Interface mutations in a minibinder designed against a DinB family protein

The target, a DinB family protein from a Flavobacteriales bacterium, has the sequence: MQPLVAYNVSVLEKIDQVLLQLSDEEMARPSDLLFGSSVGQHFRHILEFYECLLAHVREGSFSYDRRQRNLLIETEVTAARASAVRSISLLNELREDKVLAMESELPDTPDMSSQMTTLKRELAYLADHGVHHLAMIRIALEQELKHVSFPDHLGVAASTRNFRQR

The starting design, an 83-residue minibinder, has the sequence: MTSEARTEARLQMLEVLANAESLDEEDIEIFIKAFAEATEEAKKLPPELKREAIRQLAGKEEFLRERGGDDAEDALEAFRELQ

The two are predicted to dock like this:
């Protein structure tokens, strides 16, 4: 349990380190390399998945498809940083694995599908999800904002880093 | 930004997404778009860089076909024409 918590905290800390270097305009700026999306939209996507899972751990069911949206997160650095800090705090409160129900939307019906998962499985998913969005953010920023410096291993999965170090 | 730099960035995005442990529908859309745009930008490259871009795109062709389904058909056709 604790290693997955620490890994997810490290992902959110890396997000925060990049956010500190951006202005609100740089957050919201459309990127050609991101197909017209902004880095802020990718940050919001990562952060809202964390908010969704962590807000519903006690309840025992959640849906990424029905996650709450806060558009300030994609355009305001302070809002995005507050989201990261809140999720770090909630992650550090987790102690034990738990079975959760995940609900997903289906095409062309209001009905939801439901499947069983665990908090550990979802934390592994969120770390991978955050890592590949951060890698796309890094690719865009390296070309479009030369003043940004990147934390070590940003956008590189732990399994890839561990293999390379062997 | 040059065609060379844009092509390289899009090839890097394909590599990131192909190595992810799971992809949602939005990730697959990004993959399809990156593949299609790298194909179009590669047409503008000098011959040696174009051949290298074609080699890297060919390495992602099966992934695109398997994961993109019908939505990938136009991108796959454009790549066959580039070759």
């Amino acid at each position: 349990m604790q290693p997955l918590v620490a890994y997810n905290v490290s992902v959110l800390e890396k997000i925060d380190q990049v956010l500190l270097q951006l202005s609100d305009e740089e957050m919201a700026r459309p990127s050609d390399l991101l197909f017209g999306s902004s880095v802020g939209q990718h940050f919001r996507h990562i952060l809202e998945f964390y908010e969704c899972l962590l807000a519903h751990v006690r309840e025992g069911s959640f849906s990424y498809d029905r996650r709450q949206r806060n558009l300030l997160i994609e355009t305001e650095v302070t809002a995005a940083r507050a989201s990261a800090v809140r999720s770090i705090s909630l992650l550090n409160e987790l102690r034990e694995d738990k079975v959760l129900a995940m609900e997903s939307e289906l095409p062309d019906t209001p009905d939801m599908s439901s499947q069983m998962t665990t908090l550990k499985r979802e934390l592994a998913y969120l770390a991978d999800h955050g890592v590949h969005h951060l890698a796309m953010i890094r690719i865009a920023l390296e070309q479009e904002l030369k003043h940004v410096s990147f934390p070590d291993h940003l956008g590189v999965a732990a399994s890839t880093r561990n293999f390379r170090q062997r | 930004m040059t065609s060379e730099a844009r092509t390289e960035a899009r090839l890097q995005m394909l590599e990131v997404l192909a190595n992810a442990e799971s992809l949602d529908e939005e990730d697959i859309e990004i993959f399809i778009k990156a593949f299609a745009e790298a194909t179009e930008e590669a047409k503008k490259l000098p011959p040696e860089l174009k051949r290298e871009a074609i080699r890297q795109l060919a390495g992602k062709e099966e992934f695109l076909r398997e994961r993109g389904g019908d939505d990938a058909e136009d991108a796959l056709e454009a790549f066959r024409e580039l070759q």

The site on the target combines a loop (Asp32, Leu33, Leu34 and Phe35) with a helical surface bearing histidines (His42, His45, His129, His132 and His133), acidic Asp128, and nonpolar Ala135, Met136 and Ile139. The binder meets it with its first two helices and the loop between them. All structures and outcomes described here are computed predictions of the interface, not measurements. Each candidate carries several binder mutations and is compared with the template, the best design up to that point.

Met1Gln/Ala5Pro/Glu37Gly gives a large predicted loss. Position 1 gives up its packing against target Leu33 and Gln143, and position 37 leaves target Phe35. The unmutated Arg10 also loses Phe35 and its hydrogen bonds to the target loop's backbone. Proline and glycine both tend to disrupt helices, so their arrival in helices 1 and 2, respectively, may loosen the hold on this loop.

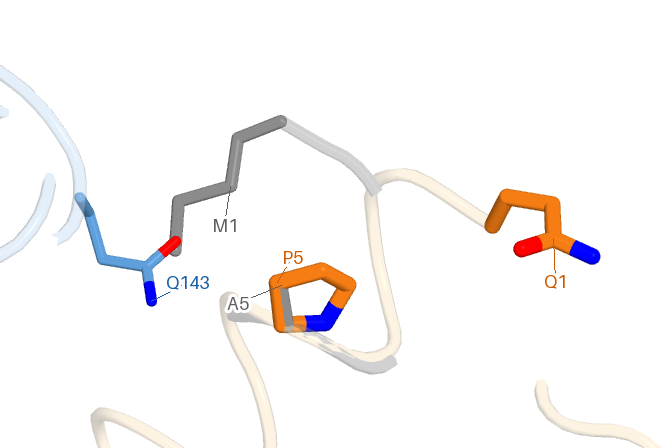
Met1Gln and Ala5Pro near target Gln143, with the old binder overlaid on the new pose; in all close-ups, old side chains are gray, new ones orange and target residues blue. Here and below, any dashes link polar atoms that lie close in one sampled model; the text follows the consensus of the predictions, so the two can differ.

The candidate Met13Leu/Lys33Glu ranks lower than the template. In helix 1, Leu13 keeps target Ile139 and trades Leu33 for Met136, while in helix 2, Glu33 lies against target Phe35 as the lysine did. These contacts offer no clear explanation, although the charge reversal on an already acidic binder may contribute.

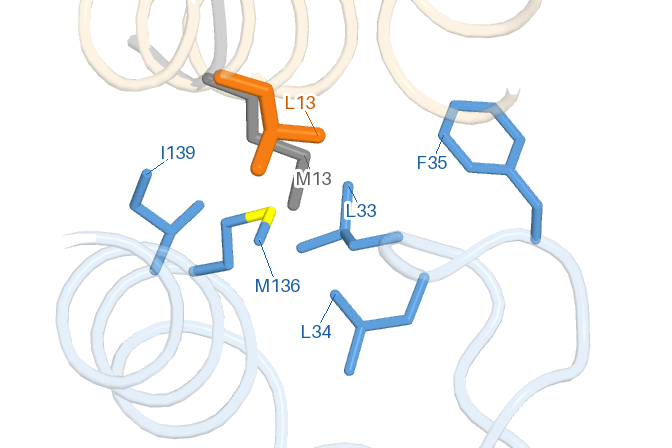
Met13Leu with target Leu33, Leu34, Phe35, Met136 and Ile139.

With Arg6Asn/Arg10Thr, the modelled interaction gets weaker. Both helix 1 arginines form salt bridges with target Asp32 in the template, and Arg10 also hydrogen-bonds to the loop backbone and rests on Leu33 and Phe35. The short, neutral replacements only graze Leu33. Removing both charges together probably leaves this edge of the site poorly held.

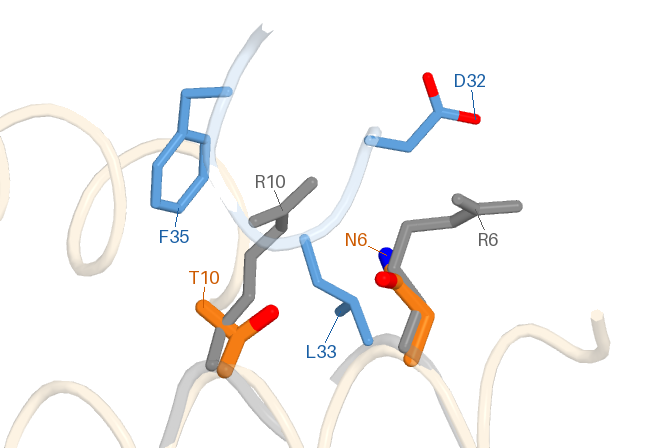
Arg6Asn and Arg10Thr with target Asp32, Leu33 and Phe35.

Arg10Ala/Glu21Pro/Glu37Ala is predicted to destabilize the complex greatly. Ala10 loses touch with the target loop, while Ala37 stays on target Phe35. In the binder's loop, Pro21 spreads across target Tyr125, Asp128, His129 and His132 but, having no amide hydrogen, forfeits the backbone hydrogen bond to Asp128. Arg6 loses its salt bridge, and Asp27 its hydrogen bond to target His132. The added packing and new hydrogen bonds from binder Asn19 and Ser22 apparently do not compensate.

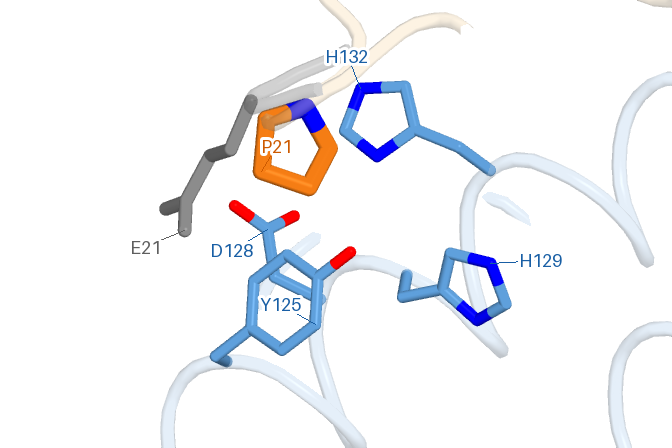
Glu21Pro with target Tyr125, Asp128, His129 and His132, the old binder overlaid on the new pose.

Met13Ile/Glu26Met/Lys33Asn yields a predicted gain and becomes the template. Where Glu26 in helix 2 merely brushed target His45, Met26 lies against His42, His45 and His133, a flexible nonpolar chain being well suited to fit among imidazole rings. Ile13 contacts target Met136 and Ile139, as leucine did, and Asn33 stays on target Phe35. The new histidine packing is a plausible source of the gain, but no mutation is tested alone.

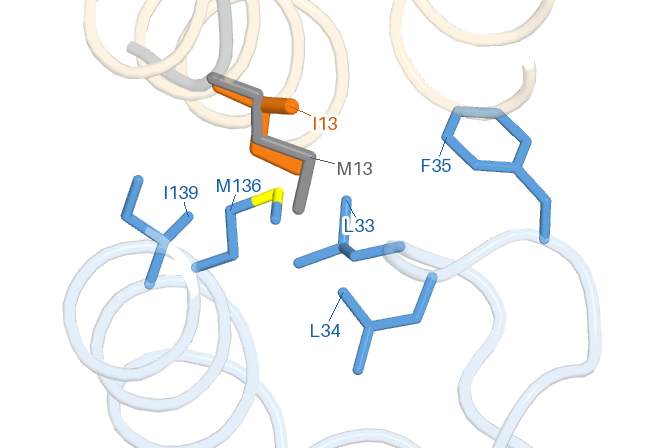
Met13Ile with target Leu33, Leu34, Phe35, Met136 and Ile139.

Met26Phe/Ile30Phe/Glu37Asp, all in helix 2, ranks far lower. Phe26 reaches the same histidines as methionine. Ile30 had spanned target Phe35 and Met136, whereas Phe30 leaves Met136 and contacts Leu34, Phe35 and His42. The shorter Asp37 parts from Phe35, and Arg10 loses its salt bridge to target Asp32. Two rigid rings one turn apart may be more than this surface can accommodate.

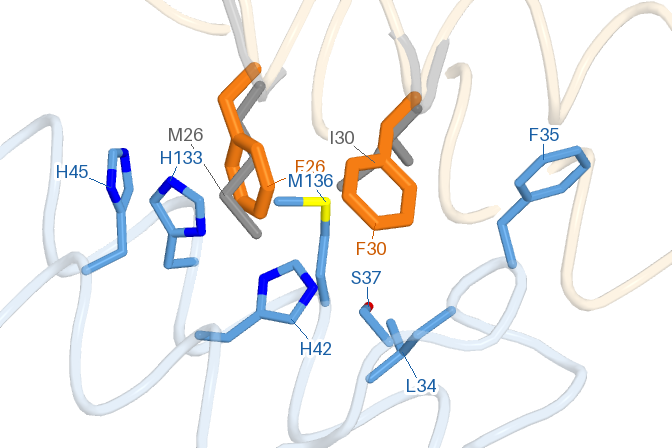
Met26Phe and Ile30Phe with target Leu34, Phe35, His42, His45, His133 and Met136.

A large predicted loss follows Val16His/Ala34Glu. In helix 1, valine sat against target His132 and Ala135, and the bulkier histidine keeps only Ala135. In helix 2, Ala34 fitted against target Phe35, while glutamate just skims that loop. Binder Gln12 and Ile30 also separate from target Ile139 and Phe35, respectively, suggesting that larger, polar side chains hold the helices off the surface.

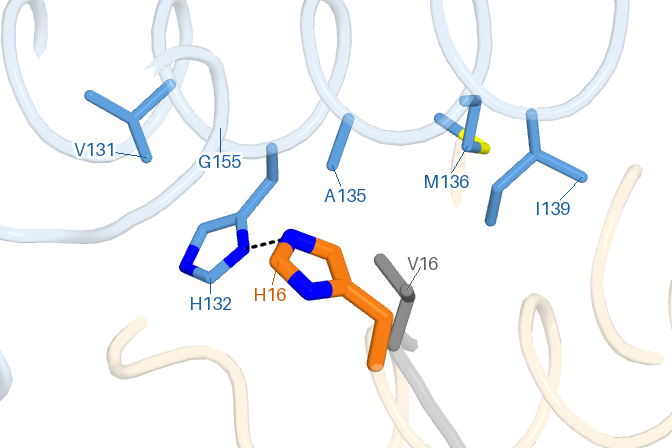
Val16His with nearby target residues, including His132, Ala135, Met136 and Ile139.

Arg10Ala/Ala20Gly/Asp24Ala ranks far below the template, and no reliable binding pose is predicted, so only the former contacts can be described. Arg10 engaged target Asp32, Leu33 and Phe35. In the binder's loop, Ala20 rested on target His132, and Asp24 hydrogen-bonded to His45 and His129. Losing that carboxylate while adding a flexible glycine could unsettle the loop.

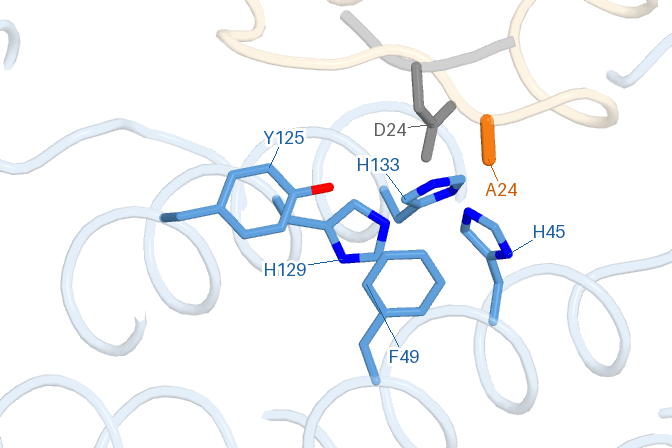
Asp24Ala with target His45, Phe49, Tyr125, His129 and His133.

The modelled interaction gets much weaker with Asp27Ala/Ile30Glu. Asp27, in helix 2, hydrogen-bonded to target His132 and His133, which alanine cannot do. Glu30 retains target Phe35 and Met136 and adds a hydrogen bond to His42, but it places a charge on a nonpolar patch, and binder Ile13 loses Met136. Either the missing histidine bonds or the misplaced charge could be responsible.

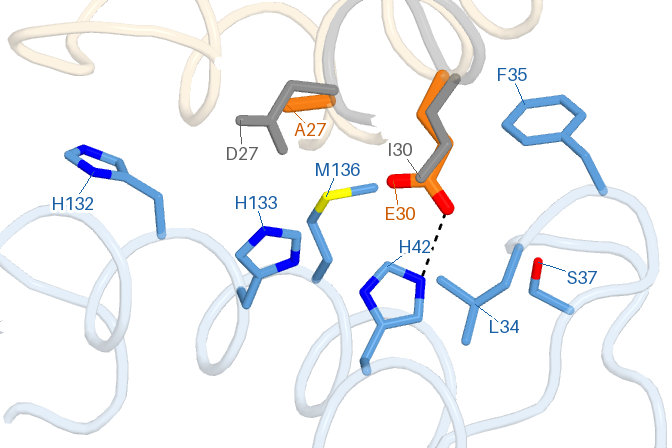
Asp27Ala and Ile30Glu with target Phe35, His42, His132, His133 and Met136.

Leu17Met/Glu21Asp is predicted to destabilize the complex substantially. Met17, in helix 1, touches target Met136 as leucine did. Asp21, however, loses the backbone hydrogen bond and packing that glutamate made with target Asp128, and its negative charge sits close to that carboxylate. Binder Asp27 also disengages from target His132. Even conservative mutations seem able to disturb the fit around the binder's loop.

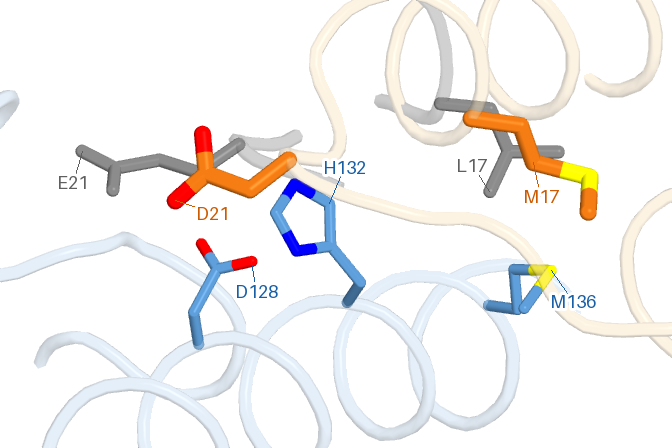
Leu17Met and Glu21Asp with target Asp128, His132 and Met136.

For Arg6Asn/Ile13Glu/Ala34Met the predicted loss is large, and the binder cannot be placed with confidence. The mutations remove the Arg6 salt bridge to target Asp32, put a charge where Ile13 met target Met136 and Ile139, and enlarge the residue facing target Phe35. Burying a glutamate would probably be costly, though its share cannot be separated.

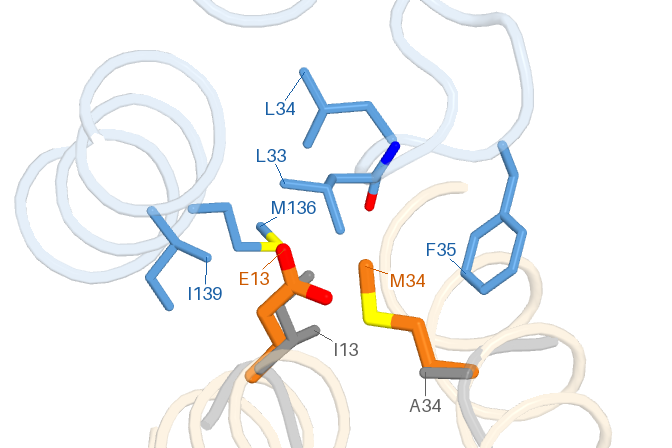
Ile13Glu and Ala34Met with target Leu33, Leu34, Phe35, Met136 and Ile139.

Arg6Glu/Ile30Thr ranks much lower. At position 6, the salt bridge with target Asp32 gives way to two neighboring negative charges. The smaller, polar Thr30 keeps target Phe35 but no longer reaches Met136. Repulsion and reduced nonpolar packing are both likely contributors.

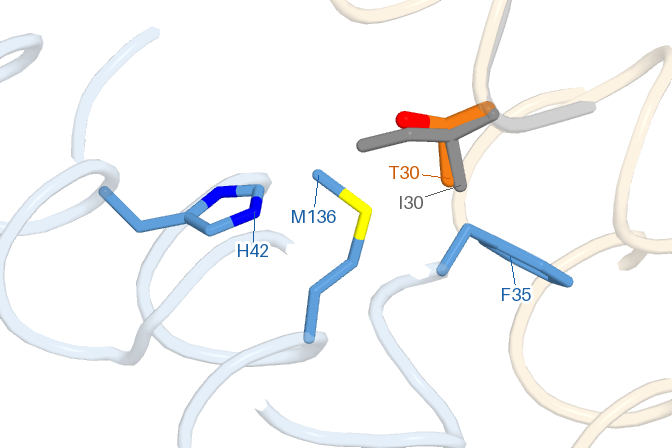
Ile30Thr with target Phe35, His42 and Met136.

Arg10Ala/Glu37Ser is predicted to stabilize the complex and is carried forward as the template. Ala10 abandons the arginine's contacts with target Asp32, Leu33 and Phe35, but Arg6 still pairs with Asp32, and Ser37 remains on Phe35. Binder Ile13 now also reaches Phe35, and Leu17 gains target His132, suggesting that helix 1 settles closer. Arg10 is thus dispensable here, and the earlier losses involving Arg10Ala may owe more to the accompanying mutations or the different template.

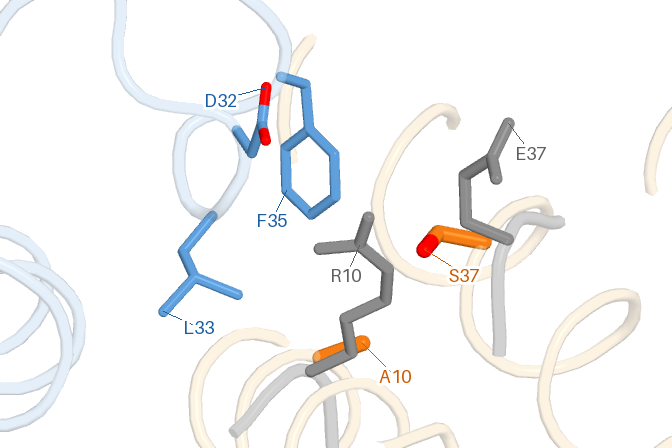
Arg10Ala and Glu37Ser with target Asp32, Leu33 and Phe35.

Ser3Ala/Met26Glu/Ser37Asp makes the modelled interaction weaker. Position 3 has no lasting target contact either way, and Asp37 keeps target Phe35. The restored Glu26 hydrogen-bonds to target His45 but gives up the methionine's packing on His42 and His133, and the Arg6 salt bridge disappears. This supports, without proving, a preference for methionine at position 26.

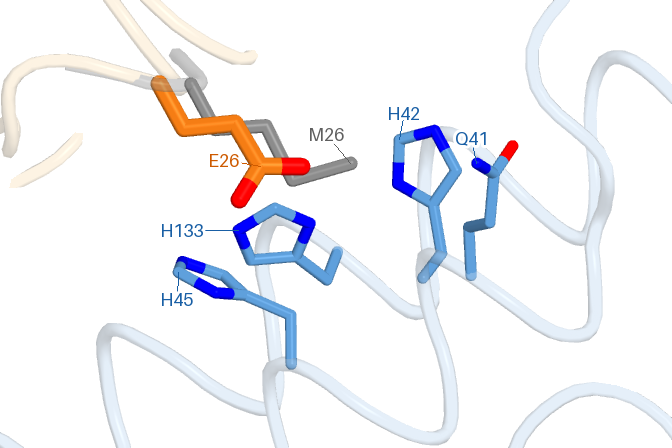
Met26Glu with target Gln41, His42, His45 and His133.

Ala9His/Ile13Gln/Ala20Thr brings a large predicted loss. The pose shifts, with His9 in helix 1 hydrogen-bonding to the backbone of target Leu33 and adding contacts with Phe35 and Ile139. Meanwhile, polar Gln13 leaves target Met136 and Ile139, and Thr20 leaves His132. Binder Gln12, Val16 and Leu17 lose contacts along the same target helix, so helix 1 appears to gain on the loop at the expense of its main seat.

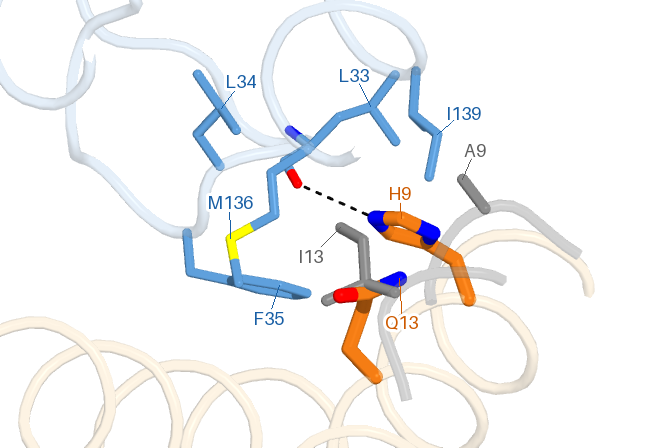
Ala9His and Ile13Gln with target Leu33, Leu34, Phe35, Met136 and Ile139.

The best design overall carries Arg10Ala/Met13Ile/Glu26Met/Lys33Asn/Glu37Ser. It ranks far higher than the starting design, and its interface is predicted with confidence. Its sequence is: MTSEARTEAALQILEVLANAESLDEMDIEIFINAFASATEEAKKLPPELKREAIRQLAGKEEFLRERGGDDAEDALEAFRELQ

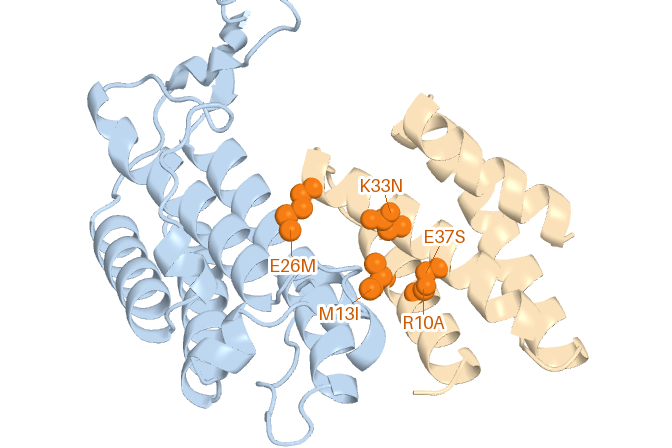
The whole final complex, with the target pale blue, the binder pale orange and side chains that differ from the start as orange spheres.

Because mutations always come in groups, individual preferences remain inferences. The predictions favor a nonpolar core in which binder Ile13, Val16, Leu17 and Ile30 cover target Phe35, His132, Ala135, Met136 and Ile139, with small alanines at positions 9, 20 and 34. At the target's histidines, they favor Met26 for packing and Asp24 and Asp27 for hydrogen bonding. At the edges, they favor Arg6 opposite target Asp32 and a binder loop that preserves the backbone hydrogen bond from Glu21 to target Asp128. Position 10 can be small, and neutral Asn33 and Ser37 are compatible with target Phe35. The predictions argue against polar or charged residues at positions 13 and 30, added bulk at 16, 30 and 34, a negative charge at 6, the loss of either histidine-binding aspartate, and proline or glycine in the contacting helices and loop.